Engineer: The surface this binder covers is a helix and the neighbouring edge of a sheet, with nearby loops, on a BLUF domain-containing protein from unclassified Methyloligella.

The target is: MALFRLAYISTSTINGSPEDHRRELGAILLSARTNNEKAQITGALLATKDRFTQVLEGDRVAVEQTYARIAANPRHKDLTLLLAEEIQKREFPQWSMAYIDPTHTAEQAVAEVAQGLPVAGGASKLRGLLAMMADMVSEEKAPDVKTNAA

The starting minibinder, 93 residues long, is: SIAREAVEFLKKTLEKRIKNPKKDPEEIALIETKIHILVHDYLDDGEDYYRYMRGLKRAKTDEEFRKYLKKLLKLVEKAEPIVEERVRREEEQ

How do they meet?

Analyst: All structures and outcomes here are computed, not measured. The binder's helix 2 lies against target Y67, A68 and the strand from L81 to A84. Helix 1 reaches target R60, and helix 3 meets target D78 to T80 and P118.

Engineer: Call the best design so far the template. Is the D48A/E92A mutant predicted to be a stronger or weaker binder?

Analyst: Stronger, and it becomes the template. Neither position, in helices 3 and 4, contacts the target consistently before or after. Two negative charges go, but the contacts don't explain the gain.

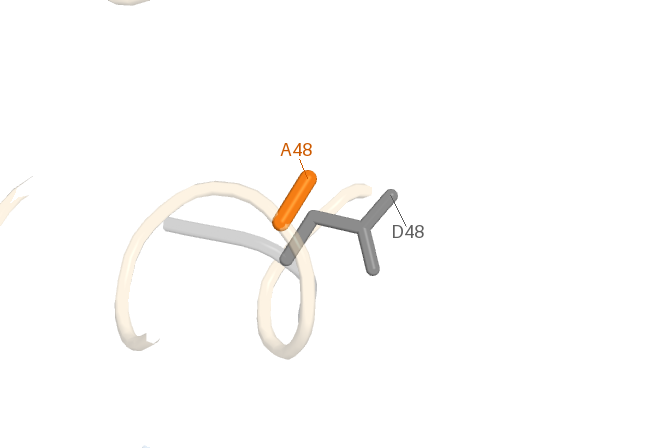
D48A, with the old side chain gray and the new one orange; target residues, otherwise blue, are too distant to appear. The close-ups each come from a single predicted structure, whose polar contacts are dashed; only those that persist from model to model count as bonds in the text.

Engineer: Is P25D/A29D/E32Q/H36N predicted to bind worse?

Analyst: Yes, far worse, with no reliable placement on the target. In the template's helix 2, P25 and A29 rest on the target helix, E32 hydrogen-bonds to target Y67 and the L81 backbone, and H36 lines the strand. Burying new acids may be costly, but no single edit can be blamed.

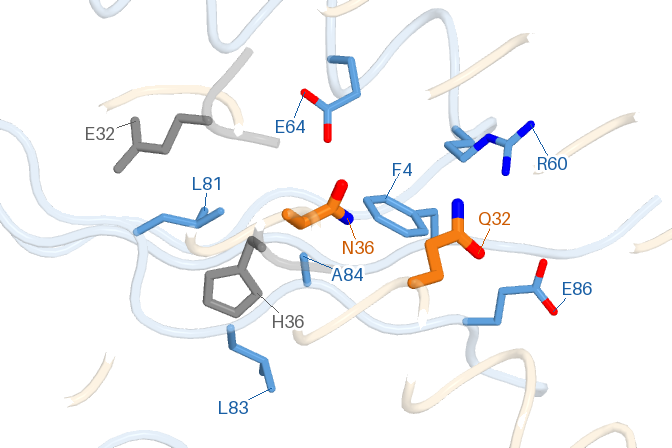
H36N and E32Q, with target residues including L81, L83 and A84.

Engineer: Is A29L/E32L/E47Q/Y49W expected to increase affinity?

Analyst: No, a large decrease is expected, and the binding geometry becomes uncertain. Leucine cannot make E32's hydrogen bonds and may crowd the space A29 fills. The helix 3 edits alter E47, against target P118, and Y49, grazing target L81, so the causes are entangled.

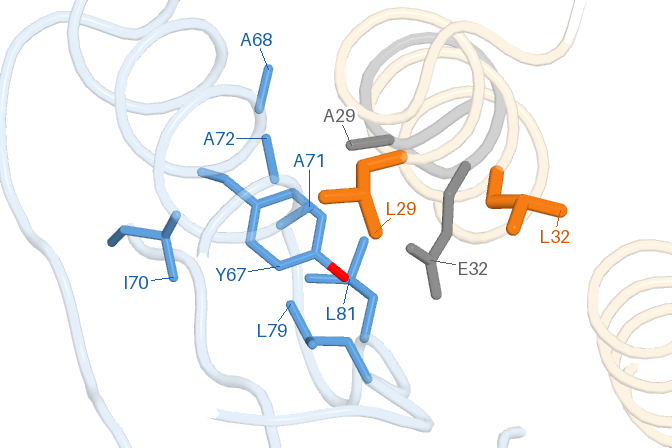
A29L and E32L laid onto the earlier design's pose, near target Y67, A68 and L81.

Engineer: Does A29T/E32R/K34P/E47S come out stronger or weaker in the predictions?

Analyst: Much weaker, without a dependable bound arrangement. Arginine reverses the charge at binder position 32, while proline removes K34's salt bridge to target E64 and may disrupt helix 2. The branched T29 and shortened S47 could also contribute.

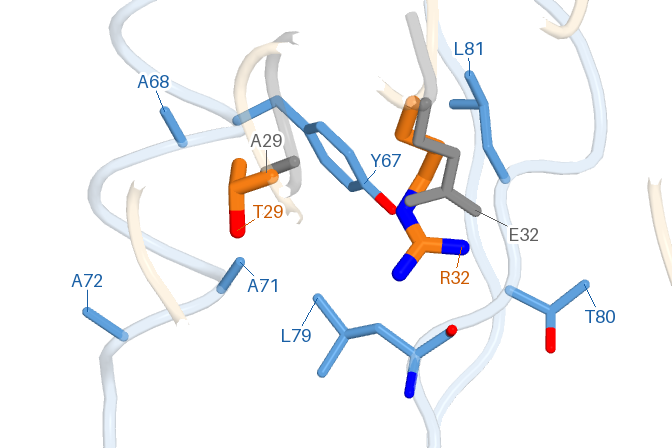
E32R and A29T laid onto the earlier design's pose, near target Y67, A68 and L81.

Engineer: Is K34L alone predicted to bind worse?

Analyst: Yes, far worse. Lysine pairs with target E64 despite the positive target R60 nearby, whereas leucine only brushes E64. Binder T33 also loses target Y67 and L81, and binder I2 loses target E86. The salt bridge probably helps seat helix 2.

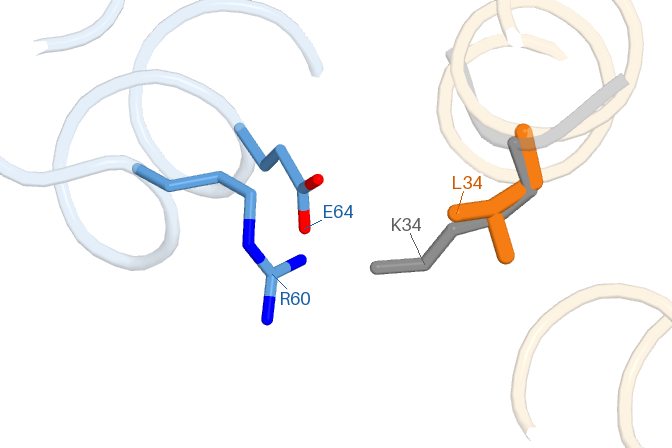
K34L beside target R60 and E64.

Engineer: Is T33I expected to raise affinity?

Analyst: Yes, an increase is expected, and the template takes it. In the middle of helix 2, isoleucine touches the same target residues as threonine: E64, Y67 and L81. It keeps the branched shape and replaces the hydroxyl with hydrocarbon, which likely suits this largely nonpolar patch.

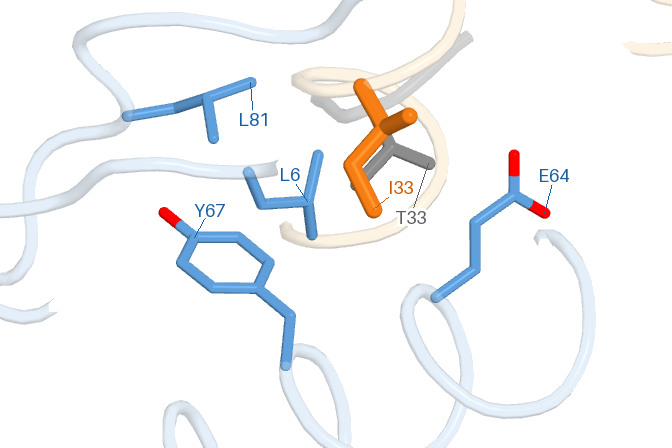
T33I among target L6, E64, Y67 and L81.

Engineer: Is E26D/A29Y/K34R/R58D modelled as stronger or weaker than the template?

Analyst: Far weaker. Binder R34 keeps the salt bridge, but D58 in helix 3 loses the one to target D78. Binder Y29 trades target A68 for A71, and binder P25, D26 and L30 loosen their hold on that helix. The bulky ring may wedge the helices apart, though its effect isn't isolated.

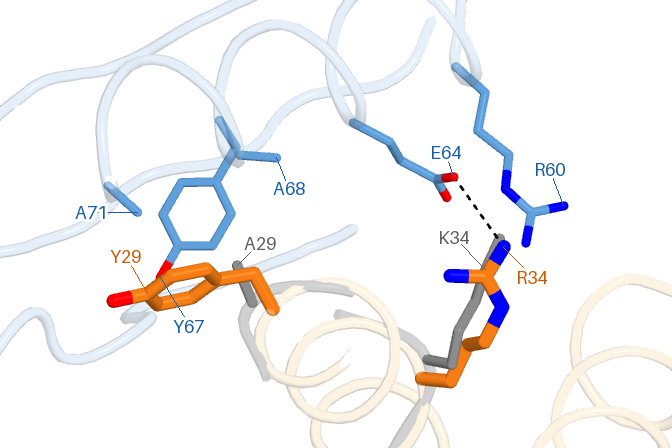
A29Y and K34R with target R60, E64, Y67, A68 and A71.

Engineer: Is Y49F predicted to bind worse?

Analyst: No, about equally, so the template keeps Y49. Either ring on helix 3 only skims target L81, suggesting the hydroxyl matters little. Binder H36 gains a hydrogen bond to the target L82 backbone without evident benefit.

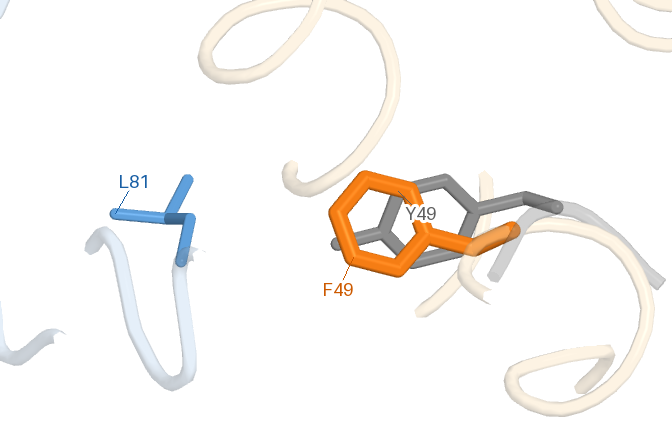
Y49F beside target L81.

Engineer: Should we expect E32Y/I33F to increase affinity?

Analyst: No, expect a large decrease. Binder Y32 keeps the bond to the target L81 backbone but loses the one to target Y67. Binder F33 reaches target F4 and A84, which binder I37 and H36 respectively lose. The new rings may displace useful neighbours.

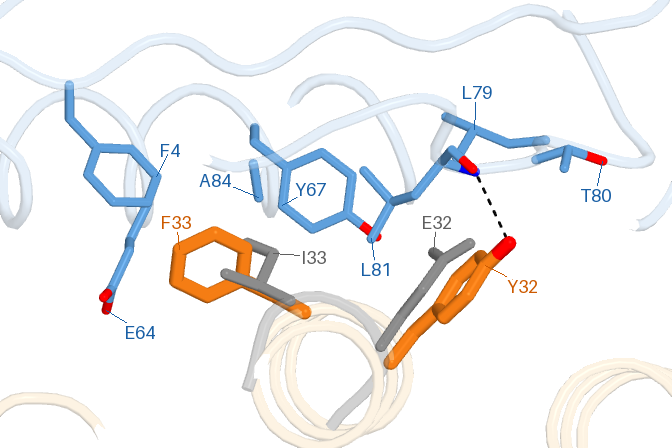
I33F and E32Y with target residues including F4, Y67, L81 and A84.

Engineer: Is E32R/I33M a stronger or weaker binder, as predicted?

Analyst: Far weaker, and no trustworthy pose emerges. A long positive side chain replaces the acid that accepts hydrogen bonds from target Y67 and L81, and flexible methionine replaces compact isoleucine. Either could contribute.

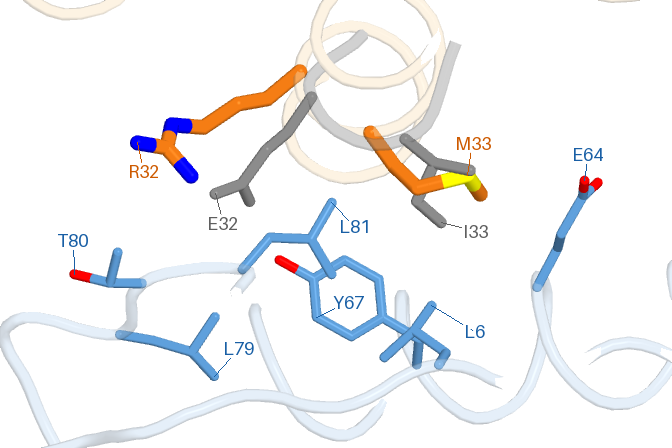
I33M and E32R with target residues including L6, Y67 and L81.

Engineer: Is E32F/I37S expected to bind worse?

Analyst: Yes, much worse, again with its placement unresolved. Phenylalanine cannot supply glutamate's hydrogen bonds, and serine removes the hydrocarbon that I37, further along helix 2, sets against target F4. Both losses plausibly matter.

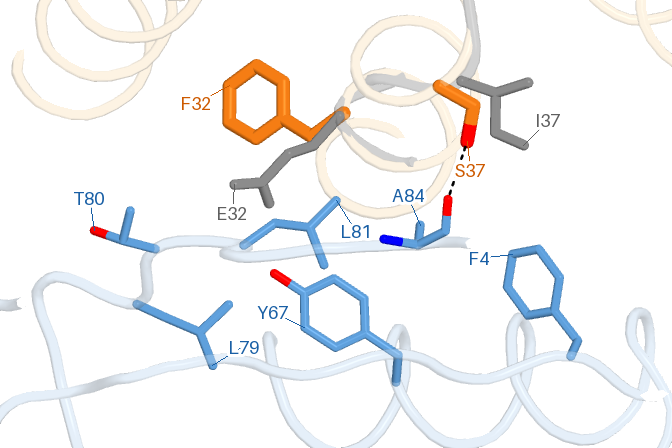
E32F and I37S with target residues including F4, Y67 and L81.

Engineer: Is L10A/N20E/E26K/I35M expected to increase affinity?

Analyst: Yes, an increase is expected, and all four edits enter the template. Only position 26, early in helix 2, touches the target: glutamate meets target A68, while lysine spans A68 and A72. Binder H36 also exchanges contact with target A84 for a bond to the L82 backbone. Lysine's reach may help, but so may the other edits, in helix 1, a loop and helix 2.

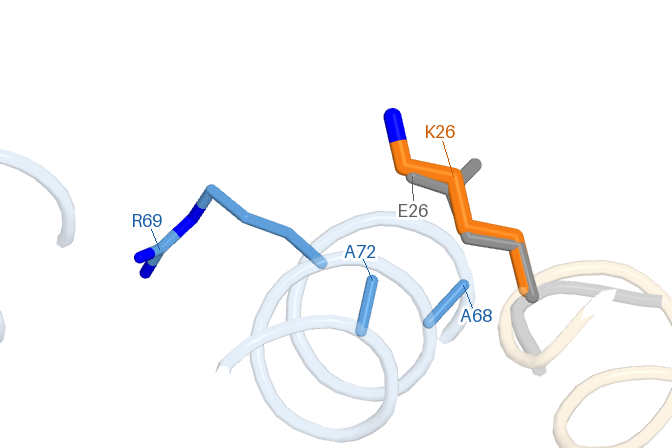
E26K with target A68, R69 and A72.

Engineer: Is A29D/H36N predicted to be stronger or weaker?

Analyst: Weaker. Binder N36 hydrogen-bonds to the target backbone at L81, L83 and A84, yet binder P25, K26 and D29 lose their contacts with target A68 and A72. Aspartate may fit poorly against that nonpolar surface, outweighing any gain along the strand.

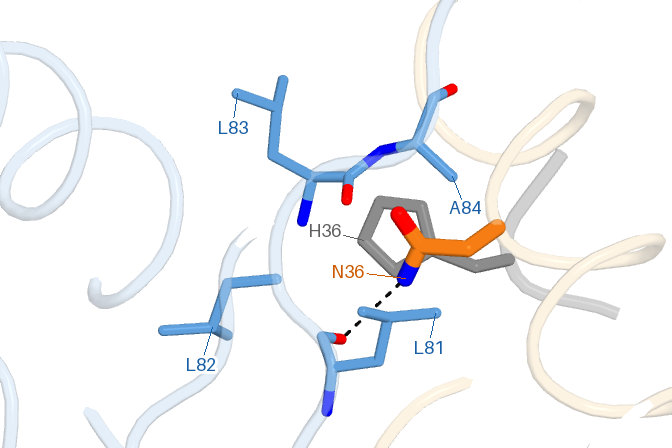
H36N along target L81 to A84.

Engineer: Do the predictions have P25F/K26M binding worse?

Analyst: Yes, worse. Proline nestles against target A72, whereas phenylalanine only grazes A71 and A72. Methionine keeps target A68 but swaps A72 for R69. Added hydrophobicity seems no substitute for fit at this end of helix 2.

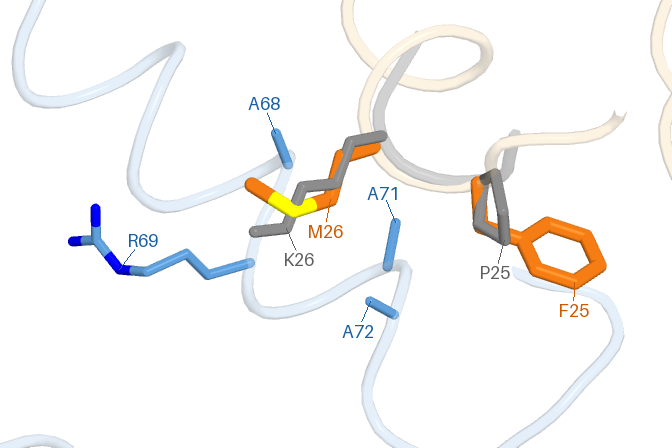
K26M and P25F with target A68, R69, A71 and A72.

Engineer: Is higher affinity expected from I2V/I33W/H36I/R54V?

Analyst: No, a large drop is expected. Binder W33 reaches further across the target and hydrogen-bonds to its E64, but binder I36 loses target L82 and L83, and V2 in helix 1 loses target F4 and E86. In helix 3, position 54 stays unengaged and Y50 loses its bond to the target L81 backbone. Tryptophan's gains apparently cannot cover those losses.

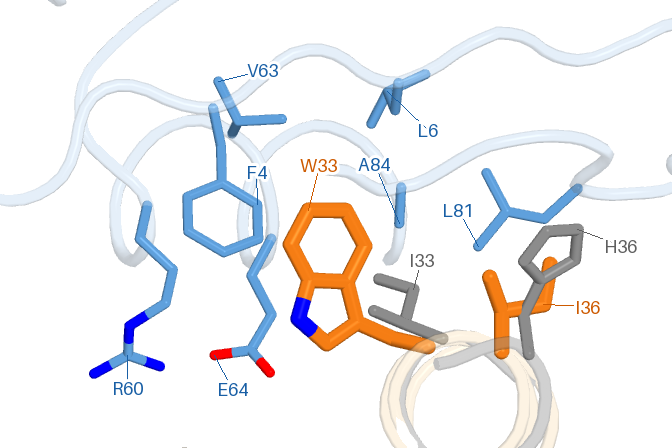
I33W and H36I with target residues including F4, L6, E64 and L81.

Engineer: Is I33M/K34S computed to be stronger or weaker?

Analyst: Far weaker. Methionine adds target F4, but serine gives up the salt bridge to target E64. Binder P25 also leaves target A72, and binder Y50 loses its backbone bond. This echoes K34L, though methionine may share the blame.

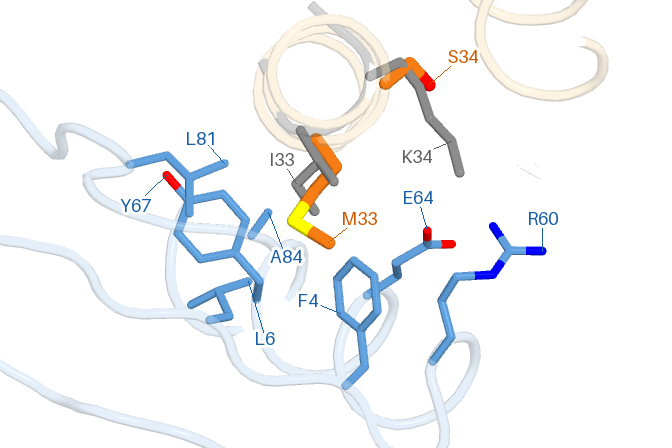
I33M and K34S with target residues including F4, R60 and E64.

Engineer: Is G46W predicted to bind worse?

Analyst: No, about equally, and the template stays. Glycine in helix 3 lightly touches target P118 and A120, while tryptophan leans on target G121. A large ring on this loop appears to add little.

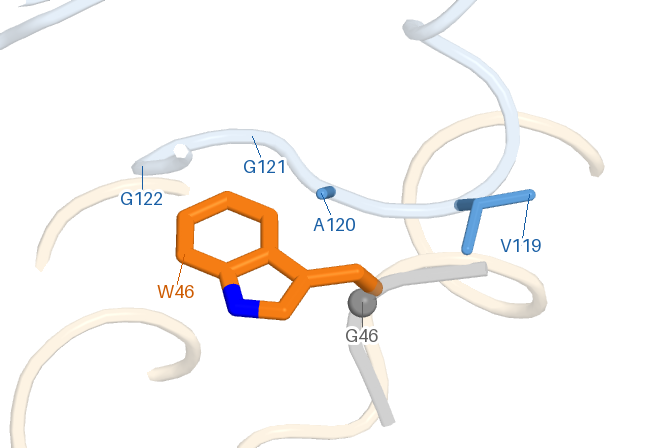
G46W beside target V119 to G122.

Engineer: Which design is best overall?

Analyst: The one carrying L10A/N20E/E26K/T33I/I35M/D48A/E92A. It is predicted to bind far better than the start, with a confidently modelled interface.

Its sequence is: SIAREAVEFAKKTLEKRIKEPKKDPKEIALIEIKMHILVHDYLDDGEAYYRYMRGLKRAKTDEEFRKYLKKLLKLVEKAEPIVEERVRREEAQ

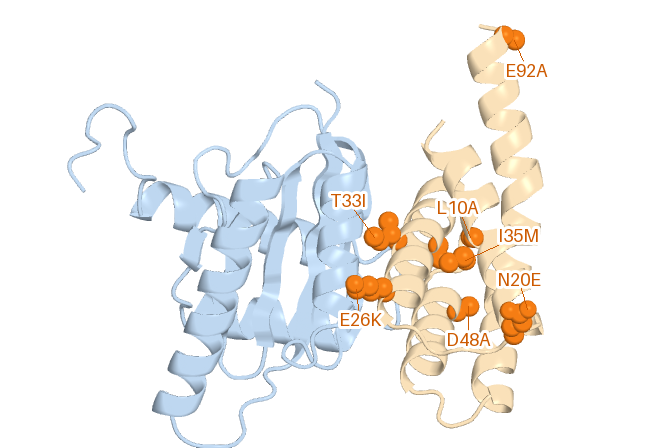
The final complex, target pale blue and binder pale orange, with side chains changed from the start as orange spheres.

Engineer: What does this target want from a binder?

Analyst: The predictions favor a helix with a medium, branched hydrophobic residue, I33, against target L6, Y67 and L81. Flanking it are binder E32, accepting hydrogen bonds from target Y67 and the L81 backbone, and a positive K34, pairing with target E64. Single edits support positions 33 and 34, while the case for E32 rests on combined edits.

The favored design also keeps compact P25 and A29 and a long K26 against the target helix, H36 along the strand, and nonpolar I2 and I37 on target F4. Binder Y50 and K57 add hydrogen bonds to the target backbone. The predictions argue against removing the charge at 32 or 34, enlarging or charging position 29, and putting aromatics or methionine at 33, although most of those edits come with others. Extra contacts tend not to pay when the existing ones are lost.